The target was a putative pterin-4-alpha-carbinolamine dehydratase from Gammaproteobacteria.

Target sequence: MMKLSEMTCEACQADAPQLTDEQLAEGLAQLSDWRCETIDDVQQLHRSFSFDDFAYAFIFVAQVAEIAMEHDHHPRILLEYGKVEVHWWTHKIKGLHQNDLVMAAKTDQLLDANE

Starting antibody Fv, with heavy (HC) and light (LC) chains each numbered sequentially: VH: EVQLVESGGGLVQPGGSLRLSCAASGFIFKYFGMHWVRQAPGKGLEWVAVVRTRRGKTNYADSVKGRFTISADTSKNTAYLQMNSLRAEDTAVYYCSRLQLLFLFGGSYWGQGTLVTVSS VL: DIQMTQSPSSLSASVGDRVTITCRASQDIYKYLAWYQQKPGKAPKLLIYSTSNLQSGVPSRFSGSRSGTDFTLTISSLQPEDFATYYCQQGLISSRMRTFGQGTKVEIK

The two are predicted to dock like this:
């Protein structure tokens, strides 16, 4: 299986199938610290990130926005002092798609680039 | 308002060592990575190294790995390049740079450069 | 590592000519490419970031574009002050390196 961080997002139609439980479990095995939760009846991948101050957290948010715009796949982002939560899901299918796993992996790479 | 000033260049013999400094002002130093880029006489730009000031994480071009050490002192707003085991091919103008942190926005800033000559 | 192959290595053109310089990345770098201008004895100056965005203060005769891993800098009407060497530079967010192309020297006839 190709490394998720090296994959690209695909066009996703509204009738695309959501990830099966098996596909999700395989994807999460490659994504440390990401969790799948159902929020407002939509399965989402989410992870919380900690930073020394508000500015470092904001810089991380801006970098998440950059990859989201480049890949035309956008997350929910919550920014607090020293903390960022990122949620990935596919709005068109109201659930999880391979693209969400790919974007979670790319989000993790931002930590490596900043550390 | 952003200013980067390199210093410490000079003439040094092969096998010798030299330490370059880059004094920074006009921005909050600890939020940016600092880079060194060099240019041999008559040649193109060669990226040398980066230090991320948050946790001191570094990366190097293969041509200098094991010989050069980049570091930063946030209390002095200064980045350094320690160059050991110098060779003739290390002869170049060395620039420090605050290359773009976010590629959605502009802002790449460079110092004037400092000349390092490695010669017998 | 990401290699940036820039062409041509040099060119001569007249004032008013359209000049095109290309840069090819060895892998997908999306839009994370910058163009720099460097005049003799000076530090490089950023012209274009994110493929096509003009840095503040750069004349509108400069433009950038992308097709896949091929990137193009265009000077629509060359001016005498455009005599310089031009470099592309990749800035892929996940990369821990910044790789420059080998440069293109533009000479005014």
């Amino acid at each position: 299986m190709m490394k998720l961080s090296e994959m690209t997002c695909e066009a996703c139609q509204a009738d695309a199938p959501q990830l099966t439980d098996e596909q999700l479990a395989e994807g999460l095995a490659q994504l440390s610290d990401w969790r799948c939760e159902t929020i407002d009846d939509v399965q989402q991948l989410h992870r919380s990130f900690s930073f020394d101050d508000f500015a470092y957290a904001f810089i991380f948010v801006a970098q998440v926005a950059e990859i989201a715009m480049e890949h035309d796949h956008h997350p929910r982002i919550l920014l607090e002092y020293g903390k960022v939560e990122v949620h990935w899901w596919t709005h068109k299918i109201k659930g999880l798609h391979q693209n969400d796993l790919v974007m979670a992996a790319k989000t993790d790479q931002l930590l490596d680039a900043n550390e | 308002e952003v200013q980067l000033v390199e210093s410490g260049g000079g003439l040094v013999q092969p096998g010798g060592s030299l330490r370059l400094s880059c004094a920074a002002s006009g921005f909050i130093f600890k939020y940016f990575g600092m880079h060194w880029v060099r240019q041999a006489p008559g040649k193109g730009l060669e990226w040398v190294a980066v230090v991320r000031t948050r946790r001191g994480k570094t990366n190097y071009a293969d041509s200098v790995k094991g010989r050069f050490t980049i570091s930063a002192d946030t209390s002095k707003n200064t980045a350094y390049l320690q160059m050991n085991s110098l060779r003739a091919e290390d002869t170049a103008v060395y620039y420090c740079s605050r290359l773009q942190l976010l590629f959605l926005f502009g802002g790449s800033y460079w110092g004037q450069g400092t000349l390092v000559t490695v010669s017998s | 590592d990401i290699q940036m192959t820039q062409s041509p290595s040099s060119l001569s053109a007249s004032v008013g000519d359209r000049v095109t310089i290309t840069c090819r990345a060895s892998q997908d770098i999306y839009k994370y490419l910058a163009w720099y201008q460097q005049k003799p004895g000076k530090a490089p100056k950023l012209l274009i970031y994110s493929t096509s965005n003009l840095q503040s203060g750069v004349p509108s005769r400069f433009s950038g574009s992308r097709s896949g891993t091929d990137f193009t800098l265009t000077i629509s009407s060359l001016q005498p002050e455009d005599f310089a060497t031009y470099y592309c530079q990749q800035g892929l967010i996940s990369s821990r390196m910044r790789t420059f192309g080998q440069g293109t020297k533009v000479e005014i006839k």

Nothing was measured in the laboratory: all structures and effects on binding were computational predictions.

## Variant 1: HC R54Y

HC R54Y probably brought a gain in affinity, according to the prediction. In CDR-H2, the arginine had formed a salt bridge with target D52 and rested against Y56. The tyrosine gave up that bridge but lay against target F51, D52 and Y56, suggesting that an aromatic ring suited this partly aromatic patch better than a charge. This variant became the current lead.

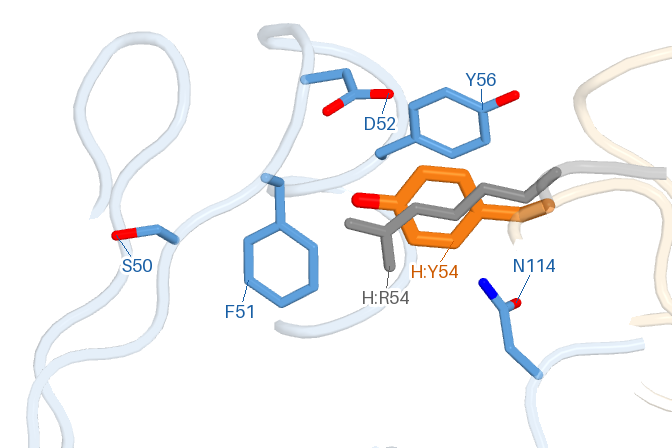
HC R54Y near target F51, D52 and Y56, with the old side chain gray, the new one orange and target residues blue. Here and below, any dashes link polar atoms that lie close in one sampled model; the text goes by what most predictions agree on, which may be fewer bonds.

## Variant 2: HC Y31W

For the HC Y31W variant, predicted affinity declined sharply. The CDR-H1 tyrosine had hydrogen-bonded to target D53 and nestled against D53, A55, Y56 and I59. Tryptophan, which is bulkier and lacks the hydroxyl, may have fitted poorly, though no reliable complex emerged to show this. Tyrosine stayed.

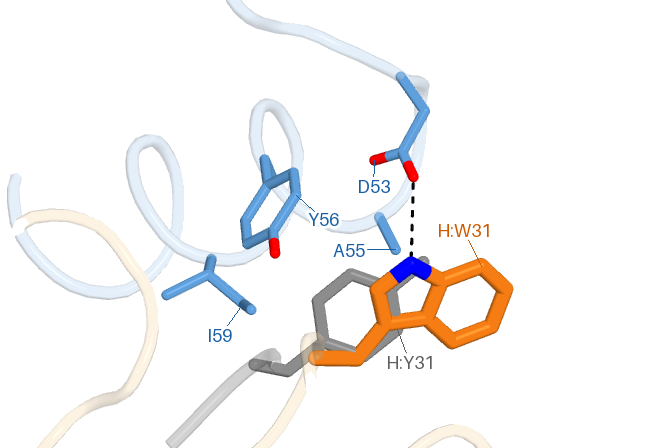
HC Y31W beside target D53, A55, Y56 and I59.

## Variant 3: HC F105M and LC K31V

With HC F105M and LC K31V introduced, the computed verdict was severe impairment. HC F105 in CDR-H3 had made no lasting target contact, while LC K31 in CDR-L1 had leaned on target E70. Valine removed a positive charge beside that acid, but methionine could also have disturbed its own loop. The variant's placement was uncertain, and neither replacement was kept.

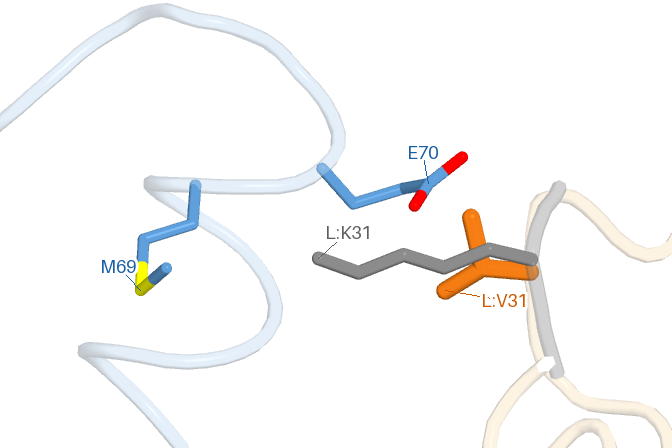
LC K31V near target M69 and E70, with the variant superimposed on the earlier pose.

## Variant 4: HC R52Q

HC R52Q rendered the binder less sticky toward the target in the model. The CDR-H2 arginine had touched target E115, the acidic last residue of the chain. Neutral glutamine yielded no dependable binding arrangement, perhaps because this end of the target favored a positive neighbor. The current lead was unchanged.

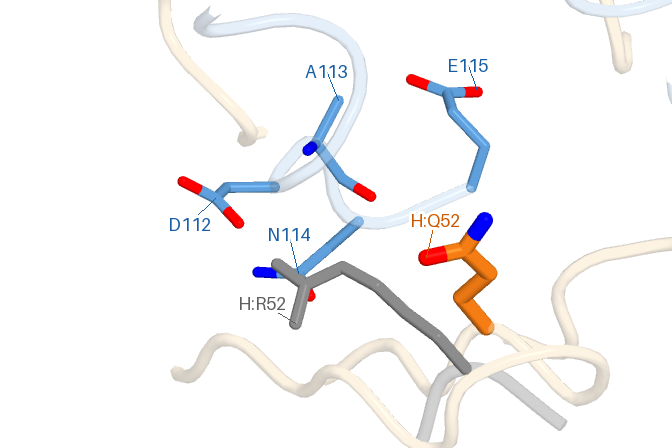
HC R52Q beside target D112, A113, N114 and E115.

## Variant 5: HC K30V and R55H

The variant with HC K30V and R55H was predicted to bind much worse. HC K30 in CDR-H1 had made a salt bridge with target D53 and met Y56 through packing and a backbone hydrogen bond. HC R55 in CDR-H2 had hydrogen-bonded to the backbone of target S50. Both long, positive side chains gave way to shorter, largely neutral ones, so either loss could have mattered. The complex was poorly defined, and the pair was dropped.

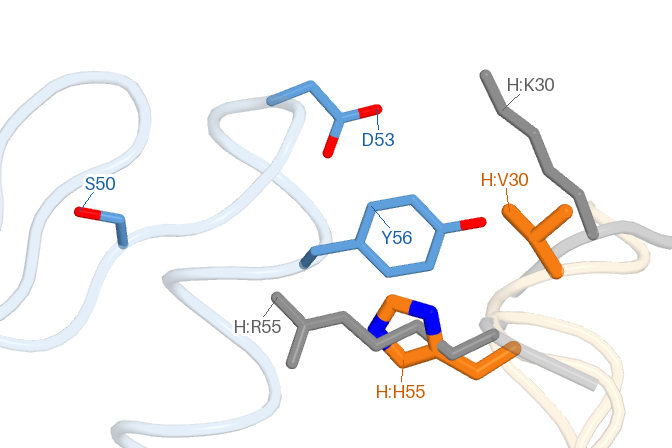
HC K30V and R55H near target S50, D53 and Y56, with the variant overlaid on the earlier pose.

## Variant 6: HC K30E and LC I93Y

The computed reading of HC K30E with LC I93Y was a probable large loss in affinity. Glutamate put a negative charge where lysine had paired with target D53, a plausible source of repulsion. In CDR-L3, tyrosine replaced an isoleucine that had touched target L110 and A113. No trustworthy arrangement was found, the two effects could not be separated, and both replacements were set aside.

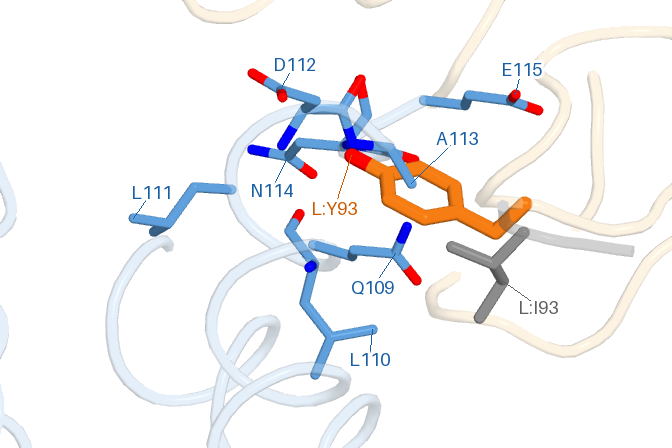
LC I93Y near target L110 and A113, with the variant placed on the earlier pose.

## Variant 7: HC R55P and K57G

For HC R55P with K57G, modelled affinity fell steeply. HC R55 had bonded to the target S50 backbone, and HC K57 had formed a salt bridge with target D112. Proline and glycine could supply neither interaction, and might also have reshaped CDR-H2, since one restricts the backbone and the other loosens it. The variant could not be positioned reliably and was discarded.

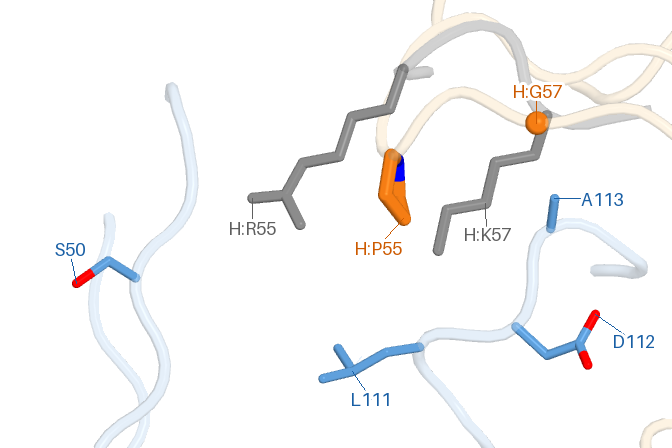
HC R55P and K57G near target S50 and D112.

## Variant 8: HC R52K and L99E

Introducing HC R52K and L99E gave a predicted verdict of strong improvement. Lysine kept the positive charge and the contact with target E115, and also reached N114. Nearby, HC R55 gained a salt bridge with target D52, plus packing and a backbone-to-backbone hydrogen bond with E115.

HC position 99, in CDR-H3, had no consistent target contact as leucine or glutamate, so the contacts did not explain its role. A better-seated CDR-H2 may have accounted for the gain, but neither replacement could be credited alone. Both entered the current lead.

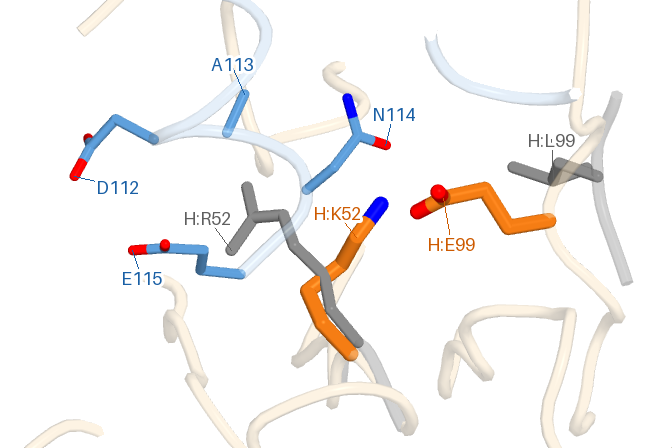
HC R52K and L99E, shown with target D112, A113, N114 and E115.

## Variant 9: HC K57Q

HC K57Q made the modelled binder far less sticky. In the current lead, this lysine held target E115 through a salt bridge, packing and a bond between backbones. Glutamine could in principle keep the backbone bond but not the ion pair, and no convincing complex formed. This single replacement suggested that the charge mattered, and lysine stayed.

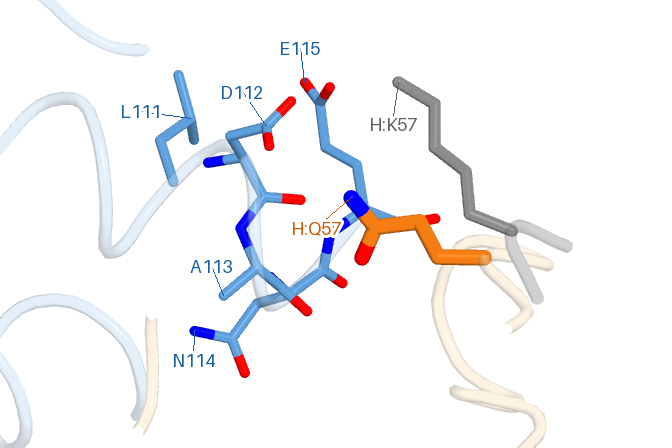
HC K57Q near target N114 and E115, with the variant superimposed on the earlier pose.

## Variant 10: LC Y30E and R96P

The variant with LC Y30E and R96P was expected to bind worse. LC Y30 in CDR-L1 had lain against target E70 and H71 and hydrogen-bonded to K106. Glutamate formed a salt bridge with K106 but sat close to the like-charged E70. In CDR-L3, proline lost the arginine's salt bridge and hydrogen bond to target D112 and its contact with A113.

HC K52 traded its contact with target N114 for a bond to the A113 backbone, while HC R55 and K57 each lost a link to E115. The new ion pair apparently could not offset these losses, and the variant was dropped.

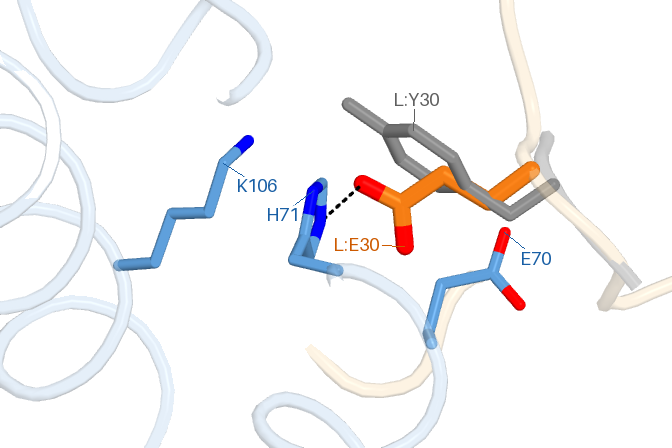
LC Y30E among target E70, H71 and K106.

## Variant 11: HC Y31L and Y54L

HC Y31L with Y54L probably cost a great deal of affinity, by the calculation. HC Y31 had hydrogen-bonded to target D53 and covered A55, Y56 and I59. HC Y54 had covered target F51, D52 and Y56 and bonded to the D52 backbone. Leucine offered neither ring nor hydroxyl, so hydrophobicity alone seemed insufficient at one or both sites. No clear binding mode remained, and both tyrosines were retained.

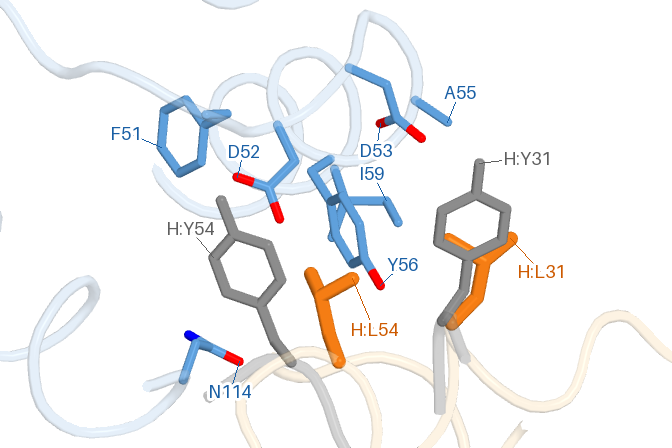
HC Y31L and Y54L near target F51, D52, D53 and Y56, with the variant overlaid on the earlier pose.

## Variant 12: HC K57G and LC I93A

For HC K57G with LC I93A, computed affinity dropped substantially. Glycine lost the hold on target E115 and only grazed A113. Alanine touched target E66, whereas isoleucine had reached Q63, I67 and L110. The binder shifted, and HC K52 and R55 lost contacts with target E115, R55 also losing its bridge to D52. Shrinking both side chains plausibly loosened two anchors at once. Neither change was kept.

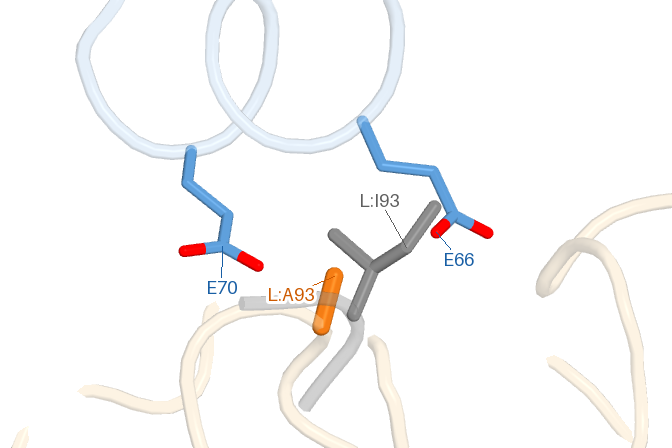
LC I93A near target E66 and E70, with the earlier binder superimposed on the new pose.

## Variant 13: LC Y30S and S94I

With LC Y30S and S94I, the predicted verdict was essentially no change. Serine touched and hydrogen-bonded to target E70 but gave up the tyrosine's contacts with H71 and K106. In CDR-L3, isoleucine kept the contact with target Q109 and added L110. HC K52 gained a bond to the target A113 backbone, while HC K57 lost its E115 salt bridge. Gains and losses may have cancelled, and the current lead stood.

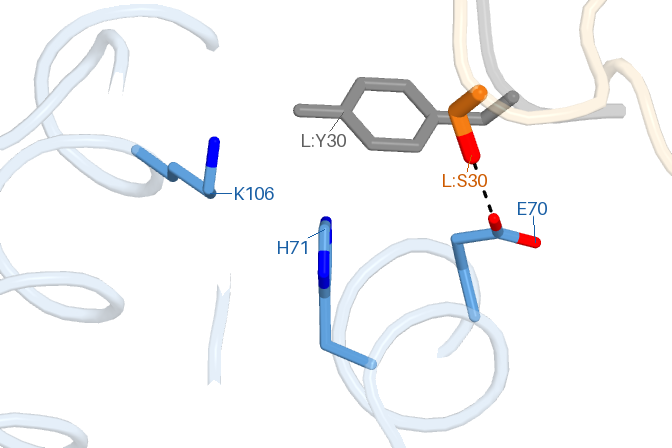
LC Y30S beside target E70, H71 and K106.

## Variant 14: HC L104F and LC I93Y

HC L104F with LC I93Y left the binder stickier in the prediction. In CDR-H3, the leucine had contacted target E66, including through a backbone hydrogen bond; phenylalanine instead lay against L110, A113 and N114. LC Y93 kept target I67 and L110 and exchanged Q63 for Q109. Target E66 gained contact with HC F103 and a salt bridge with LC K31, while HC L101 and L102 lost contacts at Q63, and L102 at E66.

The two rings may have covered the helical surface around target L110 more fully, though their contributions were not separated. LC I93Y had fared badly alongside HC K30E in an earlier background, showing how a pair can obscure one member's effect. Both replacements joined the current lead.

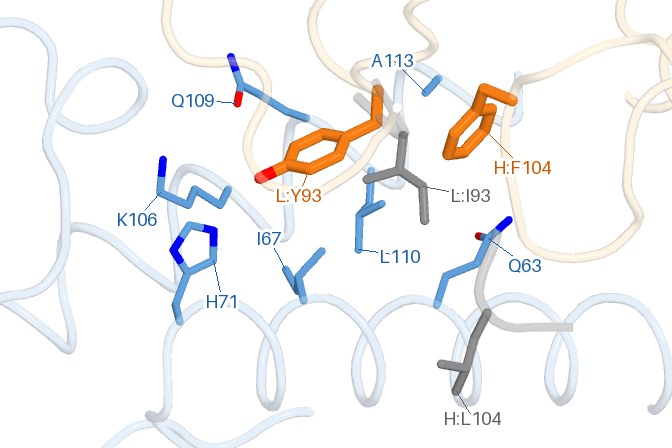
LC I93Y and HC L104F near target I67, Q109, L110 and A113.

## Variant 15: HC Y54V and L102G

The variant with HC Y54V and L102G bound far worse in the model. Valine reached only target Y56, losing F51 and D52. In CDR-H3, leucine had covered target I59 and A62, whereas glycine merely brushed A62, Q63 and E66. The light chain picked up contacts with target E70 and H71, but others at E115 and Q109 disappeared. Reduced nonpolar coverage was a likely cause, and the pair was rejected.

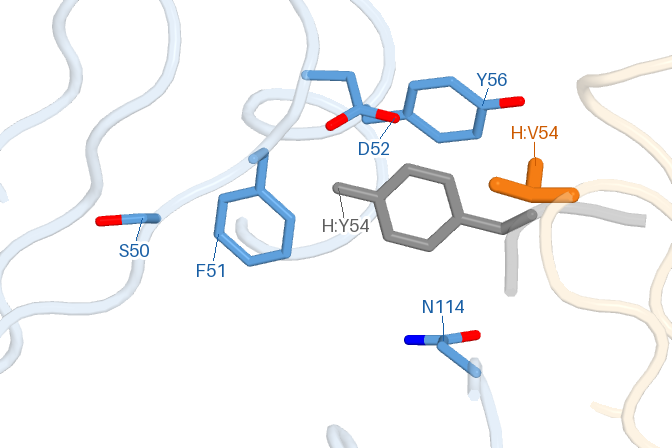
HC Y54V near target F51, D52 and Y56.

## Variant 16: HC Y54L and F104V

The prediction for HC Y54L with F104V pointed to a heavy loss in affinity. One ring had rested on target F51, D52 and Y56, the other on L110, A113 and N114. Smaller aliphatic side chains presumably covered one or both patches less well, although the complex was too uncertain to tell. The current lead kept both rings.

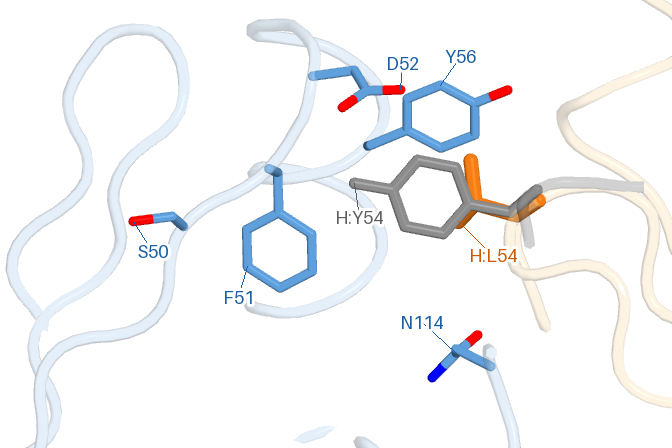
HC Y54L near target F51, D52 and Y56, with the variant placed on the earlier pose.

## Variant 17: HC Y54R and F104L

For HC Y54R with F104L, which restored two starting residues, expected affinity declined. Arginine touched target F51 and Y56 and bonded to the S50 backbone, but made no salt bridge with D52, and HC R55 lost its own. Leucine only skimmed target Q63, L110, A113 and N114. This was consistent with a preference for rings, and neither reversion was adopted.

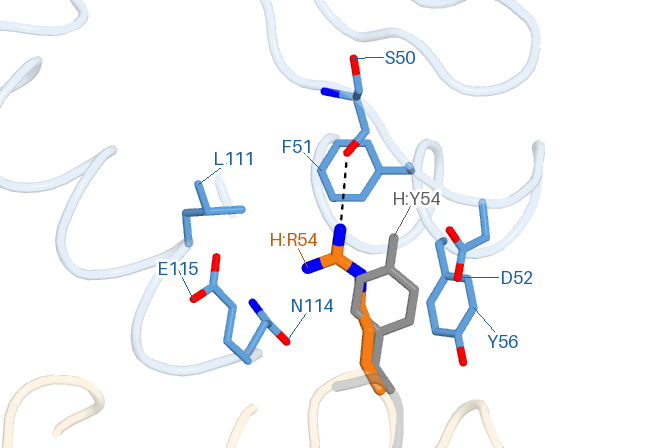
HC Y54R near target S50, F51, D52 and Y56.

## The final design

Variant 14 was the best overall, carrying HC R52K, R54Y, L99E and L104F with LC I93Y. It had a confidently modelled interface and was predicted to bind far better than the starting antibody.

Final sequence: VH: EVQLVESGGGLVQPGGSLRLSCAASGFIFKYFGMHWVRQAPGKGLEWVAVVKTYRGKTNYADSVKGRFTISADTSKNTAYLQMNSLRAEDTAVYYCSREQLLFFFGGSYWGQGTLVTVSS VL: DIQMTQSPSSLSASVGDRVTITCRASQDIYKYLAWYQQKPGKAPKLLIYSTSNLQSGVPSRFSGSRSGTDFTLTISSLQPEDFATYYCQQGLYSSRMRTFGQGTKVEIK

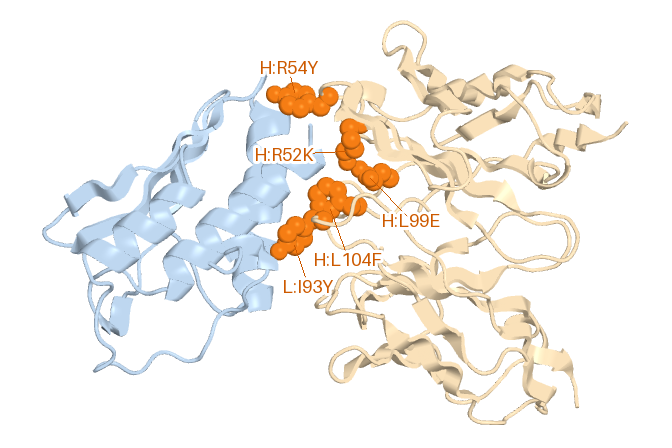
The final complex, with the target pale blue, the binder pale orange and side chains that differ from the start as orange spheres.

The predictions favored positive side chains facing the target's acids: HC K30 at D53, HC R55 at D52, HC K52 and K57 at E115, and LC K31 and framework R66 at E66 and E70. Single replacements supported this at HC 52 and 57; elsewhere it rested on paired changes or contacts alone.

They also favored tyrosines at HC 31 and 54, combining ring packing around target Y56 with hydrogen bonds to D53 and the D52 backbone. Along the target's helices, the preferred design placed HC L101 and L102 on I59, HC F103 and LC Y32 on E66, and the rings of HC F104 and LC Y93 around L110. LC 30 and 94 tolerated a joint change.

The predictions argued against tryptophan at HC 31, neutral residues at HC 52 and 57, and combinations that shrank the packing side chains, put glycine or proline in the contacting loops, or set a negative charge beside target D53 or E70.